The target is a type II toxin-antitoxin system RelE/ParE family toxin.

Target sequence: MPRHKDVVFVGSALRDLRAFPEDARRAAGFQLDLLQQGEQPYDCRSVKTIGPGVFEIRIHEDSGAFRVFYVVRRPAVIYVLHAVRKTTRKTEARDIELARARYQEAGSRHD

Starting minibinder sequence: MSLVEKMMKFVREAGFKKRRRRKNLRKLRIIANWEKRHGLTKTMKKHMEKQFKEIKKMAENPDDDD

Modelled complex:
């Protein structure tokens, strides 16, 4: 039977996710719940520019467009690297850079 | 009957091979539990409608399953 994966939020990712409007939070929670149970999220894309195995969950609700960046690591932990409301200005490079820094942090955790 | 319950009924009745039927039902049960506890957003329903179309298309494949 598949194991239920743990979720670890890196940096301010949990605070940022909690700041999403209710519909976006619920959509994000749903897709993370699928992922925790070993199922594919409905709308995710690989983001190799951040690192191997990094994906973004893409959320579009009445409140706006959002992204949740994550990576799955052994032993079956989901690291949520960044949660952000998508805007068409100036946020993509900053968001990629932030997610990449947190990807490096998750990869080198001294636990 | 909710959309996810209609999907589950369809998958049970569609004549898929046992492995494929079990796989599809597993994901649908997760969705059904989420719907009961939290409800579904527009986006979740939209994705489910697309998935239902794909499931129906798979059931029409003459190479399918027993």
């Amino acid at each position: 039977m598949p194991r239920h994966k743990d979720v670890v939020f890196v940096g301010s990712a949990l605070r940022d996710l909690r700041a999403f409007p209710e519909d976006a939070r619920r959509a994000a929670g749903f897709q993370l719940d699928l992922l925790q149970q070993g199922e594919q999220p409905y709308d995710c894309r690989s983001v190799k520019t951040i690192g191997p195995g990094v994906f973004e969950i893409r959320i579009h609700e009445d409140s706006g467009a959002f992204r949740v960046f994550y990576v799955v690591r052994r032993p079956a932990v989901i690291y949520v690297l960044h949660a952000v409301r998508k805007t068409t200005r100036k946020t993509e490079a900053r968001d990629i850079e932030l997610a990449r820094a947190r990807y490096q942090e998750a990869g080198s955790r001294h636990d | 009957m909710s959309l996810v319950e209609k999907m589950m009924k369809f998958v049970r009745e569609a004549g898929f091979k046992k492995r494929r039927r079990r796989k599809n039902l597993r994901k649908l049960r997760i969705i059904a539990n989420w719907e009961k506890r939290h409800g579904l957003t527009k986006t979740m329903k939209k994705h489910m409608e697309k998935q239902f179309k794909e499931i129906k298309k798979m059931a029409e494949n003459p190479d399918d399953d027993d």

All structures and binding effects here were computed, not measured, and may be mistaken.

The first design put methionine in place of Ile31, in the binder's second helix, and was about as likely to bind as the start, by the model. Isoleucine had rested against two aromatic target residues, Phe30 and Tyr42, while methionine kept only Phe30. Elsewhere, the binder's Trp34 reached the target's Arg26, but binder residues Lys27 and Lys42 lost touch with the target's Leu34 and Asp62, respectively. The starting sequence remained the incumbent, the design to beat.

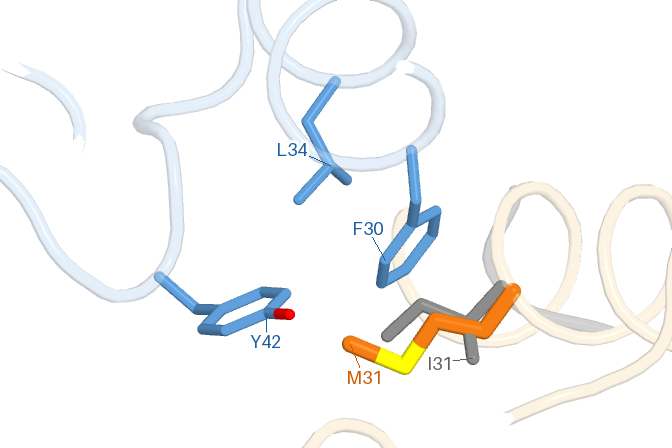
Methionine (orange) in place of the binder's Ile31 (gray), with the target's Phe30, Leu34 and Tyr42 in blue. Here and below, any dashes link polar atoms that lie close in one sampled model; some don't hold up in repeat predictions, and the text doesn't count them.

Tryptophan in place of Met44, in the third helix, made a far poorer predicted binder. Methionine had lain against the target's Arg26 and Phe30, and with tryptophan the model could no longer place the binder reliably. A large, rigid double ring probably did not fit a space that had suited a slim, flexible chain. Met44 stayed.

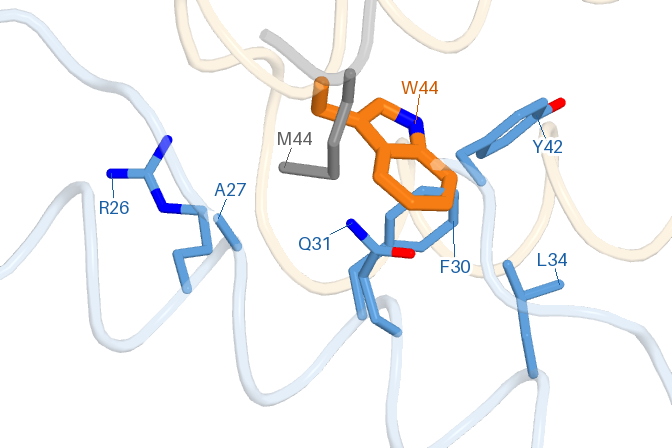
Tryptophan in place of Met44, overlaid on the earlier design's pose near the target's Arg26, Ala27, Phe30 and Gln31.

With arginine in place of Thr41, in the loop between the second and third helices, the design was much less likely to bind, by the model. Threonine had nestled among the target's Asp23, Arg26 and Glu61 and made a hydrogen bond to Glu61. The variant had no dependable bound arrangement. Two acidic neighbors might seem to invite arginine, but it may have been too long for this spot, and it would have brought a positive charge near the target's Arg26.

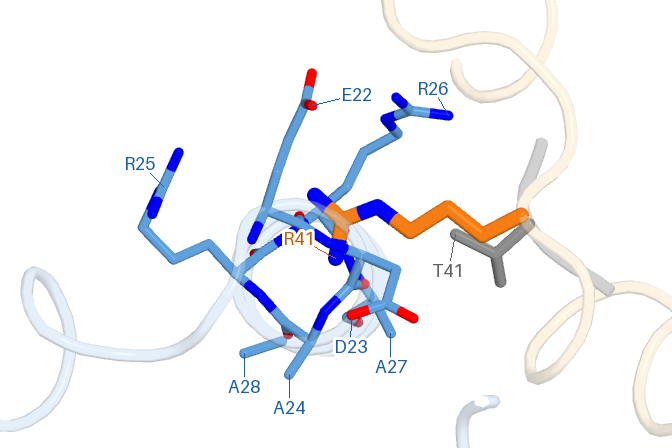
Arginine in place of Thr41, laid onto the earlier design's pose beside the target's Asp23, Arg26 and Ala27.

Tyrosine in place of His38, in the second helix, gave neither a better nor a poorer predicted binder. Histidine had only grazed the target's Arg26. Tyrosine made a hydrogen bond to it, but through its backbone, which requires no particular ring. Meanwhile the salt bridge from the binder's Lys42 to the target's Asp62 disappeared. The edit was not kept.

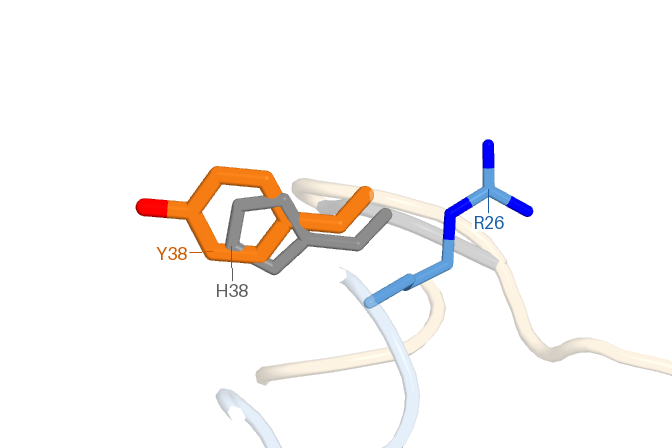
Tyrosine in place of His38, shown with the target's Arg26.

Leucine in place of Ile30, also in the second helix, left the design about as likely to bind, by the model. Both side chains leaned on the target's Gln37. Leucine also touched the target's Leu34, but the binder's Lys27 stopped doing so. The two greasy side chains are the same size and seemed interchangeable here, so the incumbent stood.

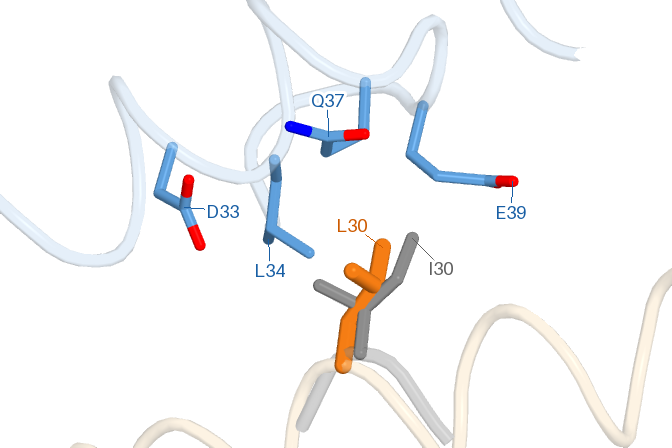
Leucine in place of Ile30, with the target's Asp33, Leu34, Gln37 and Glu39.

The next design had valine in place of Thr41 and was a far poorer predicted binder. The model found no convincing way to dock it. Valine is almost the same shape as threonine, but has a methyl group where threonine has a hydroxyl, so its side chain cannot hydrogen bond to the target's Glu61. Together with the arginine result, this suggested that the position needed a side chain both small and polar. Threonine was retained.

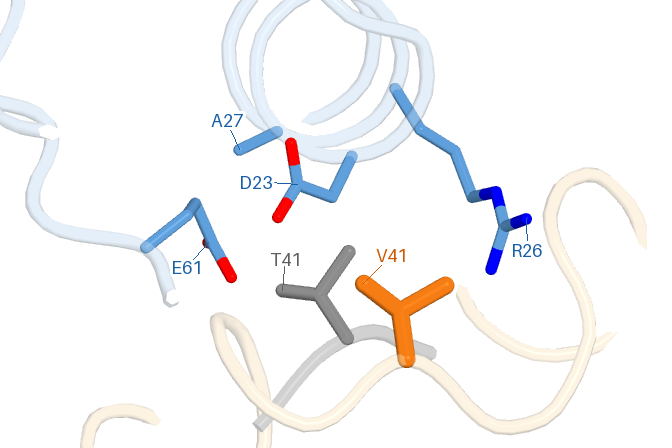
Valine in place of Thr41, superimposed on the earlier design's pose with the target's Asp23, Arg26, Ala27 and Glu61.

Arginine in place of Thr43, early in the third helix, produced a better predicted binder. Threonine had made hydrogen bonds to the target's Glu61 and to the backbone of its His60. Arginine gave these up, lay along Glu61 and formed a salt bridge with the target's Asp62, which the binder's Lys42 released. In the loop, the binder's Leu40 also settled against the target's Phe30. The gain could have come from the longer side chain or the new loop contact, and need not have come from the charge. This design became the incumbent.

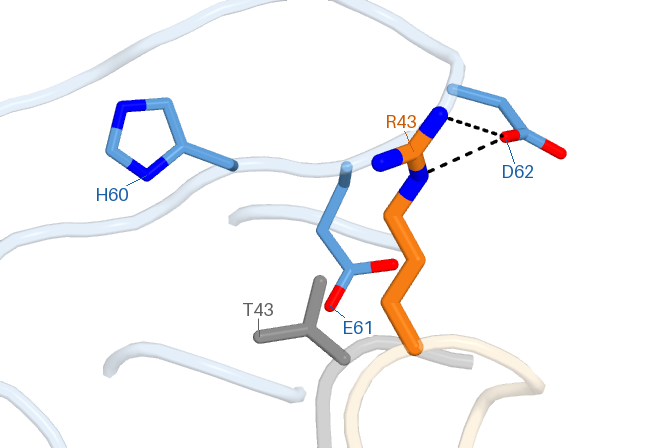
Arginine in place of Thr43, beside the target's His60, Glu61 and Asp62.

Glutamate in place of Leu40 made the design far less likely to bind than the new incumbent, by the model. Leucine had covered part of the target's Phe30, and the variant yielded no trustworthy complex. The likely reason was that a charged carboxylate is costly to pull out of water and gets little back from a nonpolar ring. The edit was dropped.

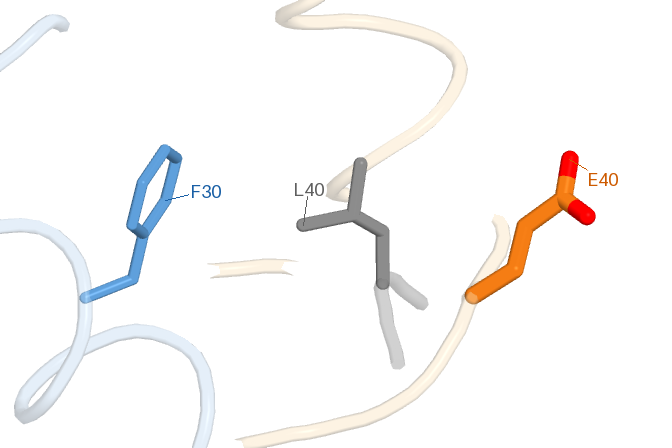
Glutamate in place of Leu40, overlaid on the earlier design's pose next to the target's Phe30.

With lysine in place of the binder's Arg26, in the second helix, the design was a comparable predicted binder. Lysine preserved both the hydrogen bond to the backbone of the target's Gln37 and the salt bridge with its Glu39, and it also lay against that glutamate. Either long, positive side chain apparently served. The incumbent kept its arginine.

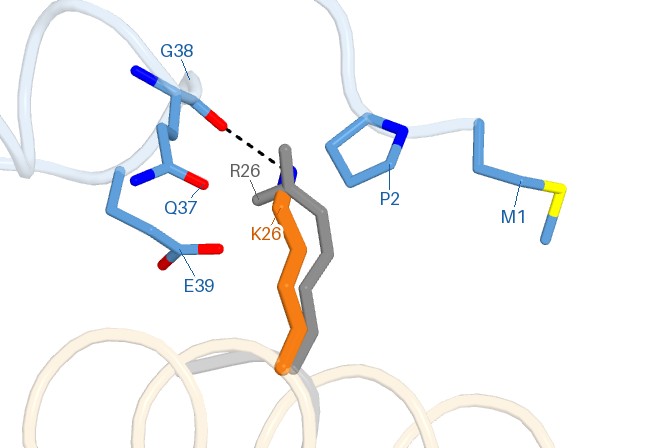
Lysine in place of the binder's Arg26, with the target's Pro2, Gln37, Gly38 and Glu39.

Glutamine in place of Met44 left the design roughly as likely to bind, by the model. In the incumbent, methionine touched the target's Arg26, Ala27 and Phe30, and glutamine held on to Ala27 and Phe30. The binder's Lys27 and Ile31 regained contact with the target's Tyr42, and Lys27 bonded to the backbone of the target's Gln40, while the binder's His47 left the target's Asp43. Unlike tryptophan, glutamine is close to methionine in size and flexibility, which may explain why it was tolerated. It was not carried forward.

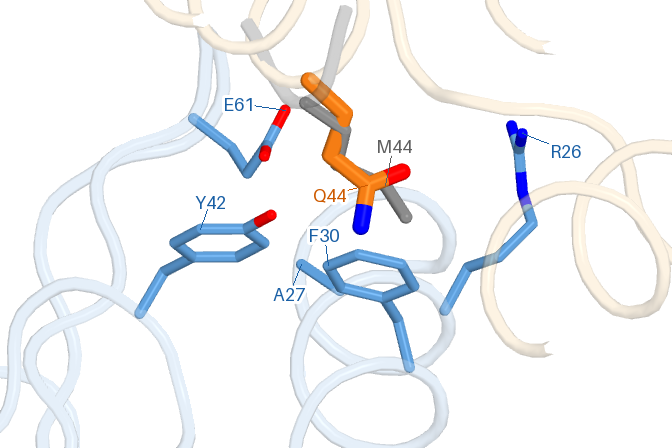
Glutamine in place of Met44, among the target's Arg26, Ala27, Phe30, Tyr42 and Glu61.

Arginine in place of Lys27, in the second helix, gave a far better predicted binder. In the incumbent, lysine merely rested against the target's Glu39. Arginine kept that contact and added a salt bridge to Glu39 and a hydrogen bond to the backbone of the target's Gln40. The binder's Trp34 also reached the target's Arg26. Since the charge was unchanged, geometry probably made the difference: arginine's broad, flat tip can offer hydrogen bonds to an acid and a backbone carbonyl at once. The incumbent now carried both Arg27 and Arg43.

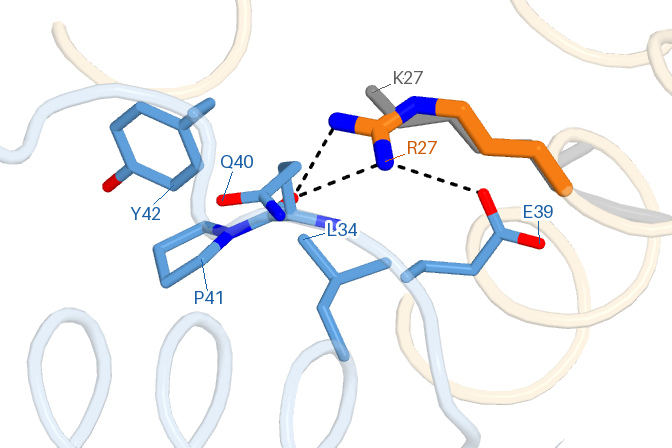
Arginine in place of Lys27, with the target's Leu34, Glu39, Gln40 and Tyr42.

The design with aspartate in place of Met44 was a poorer predicted binder. Aspartate still touched the target's Phe30, but lost its Arg26 and Ala27 and put a negative charge close to its Glu61. The binder's Trp34 and Thr41 also came away from the target's Arg26, as did the binder's His47 from the target's Asp43. Since glutamine had been tolerated, the trouble was probably short reach and charge repulsion rather than polarity itself. Methionine again stayed.

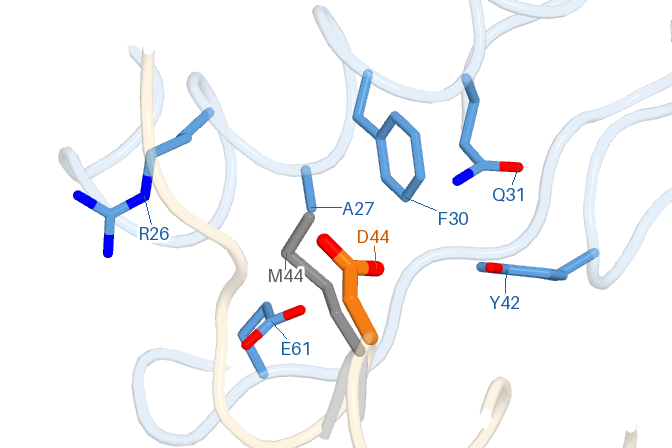
Aspartate in place of Met44, with the target's Arg26, Ala27, Phe30 and Glu61.

Glutamate in place of Gln51, farther along the third helix, made the design more likely to bind, by the model. Glutamine had bonded to the target's Tyr42 in the starting design, but had no lasting contact in the incumbent. Glutamate restored both the hydrogen bond and the close fit with that tyrosine, perhaps because a carboxylate accepts a bond from a tyrosine hydroxyl more strongly than an amide does. The binder's Trp34 and Thr41 lost the target's Arg26, and the binder's Met48 lost the target's Phe30. Even so, Glu51 joined the two arginines in the incumbent.

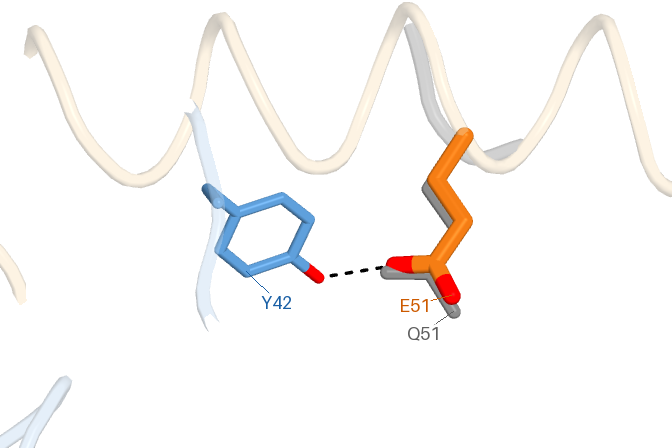
Glutamate in place of Gln51, shown with the target's Tyr42.

Methionine in place of Leu40 yielded a predicted binder on a par with the incumbent. Like leucine, it sat against the target's Phe30, and the backbone of the binder's His38 picked up a hydrogen bond to the target's Arg26. Set beside the glutamate result at this position, this suggested that hydrophobic character mattered more than exact shape. Leucine remained.

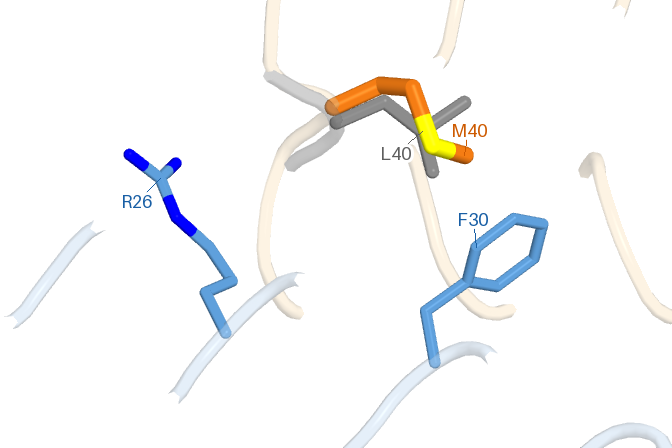
Methionine in place of Leu40, near the target's Arg26 and Phe30.

With leucine in place of His47, in the third helix, the design was about equally likely to bind, by the model. Histidine had touched the target's Tyr42 and Asp43, whereas leucine touched only Tyr42. The contact with Asp43 therefore seemed to contribute little, though leucine offered no advantage and was not adopted.

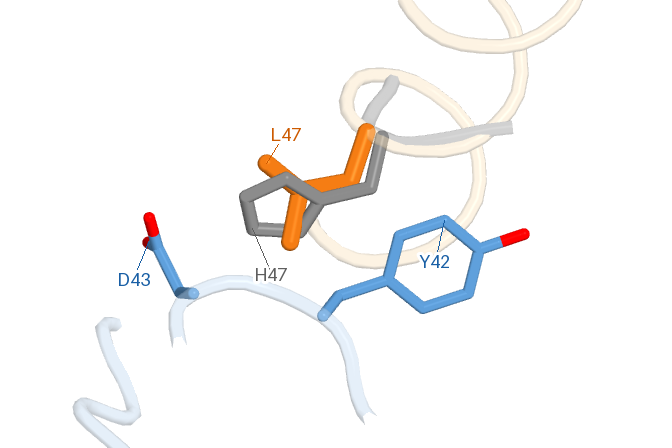
Leucine in place of His47, beside the target's Tyr42 and Asp43.

Glutamate in place of Arg43 gave much the same standing as a predicted binder. By this stage the incumbent's arginine lay against the target's His60 and no longer bridged to its Asp62. Glutamate touched the target's His60 and Glu61 and sat near the like charge of Asp62 without evident cost. Tolerance of a full charge reversal argued that positive charge was not essential here. Both side chains are longer than threonine, but the contacts did not settle why arginine had helped earlier. Arg43 stayed.

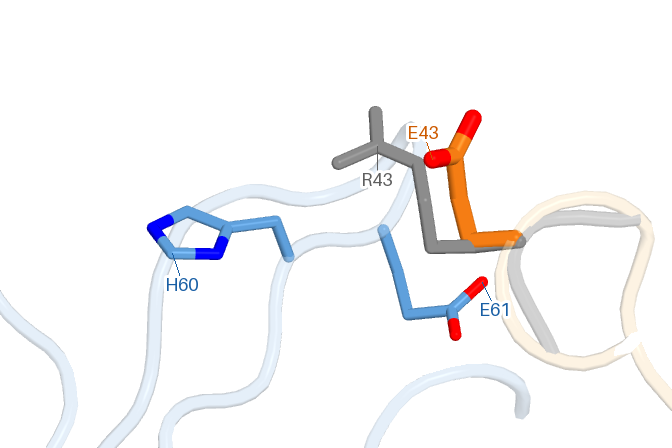
Glutamate in place of Arg43, with the target's His60 and Glu61.

Glycine in place of Arg27 left the design far less likely to bind, by the model. It removed the side chain that had engaged the target's Glu39 and Gln40, and no reliable bound structure emerged. Glycine also tends to loosen helices, so both the missing contacts and a less stable second helix may have contributed. The incumbent was unchanged.

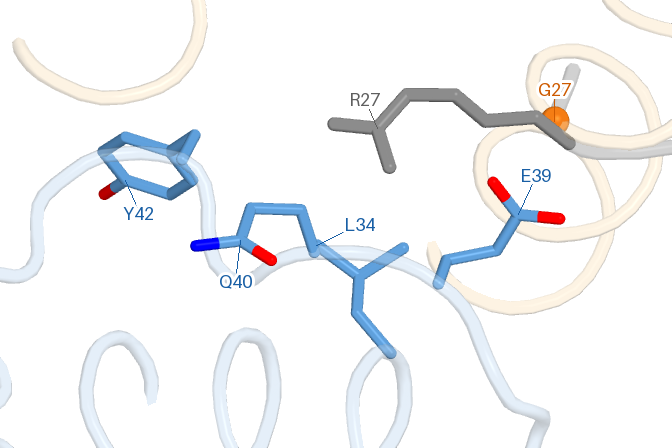
Glycine in place of Arg27, laid onto the earlier design's pose with the target's Leu34, Glu39, Gln40 and Tyr42.

The best design overall combined arginine in place of Lys27, arginine in place of Thr43 and glutamate in place of Gln51. It was a far better predicted binder than the start, and its interface was modelled with confidence.

Final sequence: MSLVEKMMKFVREAGFKKRRRRKNLRRLRIIANWEKRHGLTKRMKKHMEKEFKEIKKMAENPDDDD

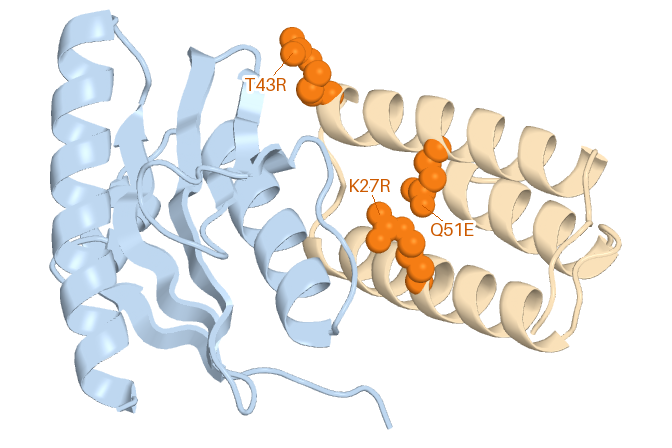
The whole final complex, with the target in pale blue, the binder in pale orange and the side chains that differ from the start as orange spheres.

For this target, the predictions favored a binder that covered the target's Phe30 with hydrophobic side chains and set well-placed polar groups around that patch. The binder's Ile31, Trp34, Leu40 and Met44 provided the cover. Position 40 suited a greasy residue, leucine or methionine, while position 44 suited a flexible, uncharged one of medium size, methionine or glutamine.

Around the patch, the model preferred arginine at binder position 27 for the target's Glu39 and Gln40 backbone, threonine at 41 for the target's Glu61, and glutamate at 51 for the target's Tyr42. Binder position 26 accepted arginine or lysine, and position 43 accepted a long side chain of either charge. The swaps tried at binder positions 30, 31, 38 and 47 made little difference. The binder edits to avoid, by these predictions, were a negative charge at 40 or 44, a bulky ring at 44, a long charged or purely greasy replacement for Thr41, and the loss of the side chain at 27.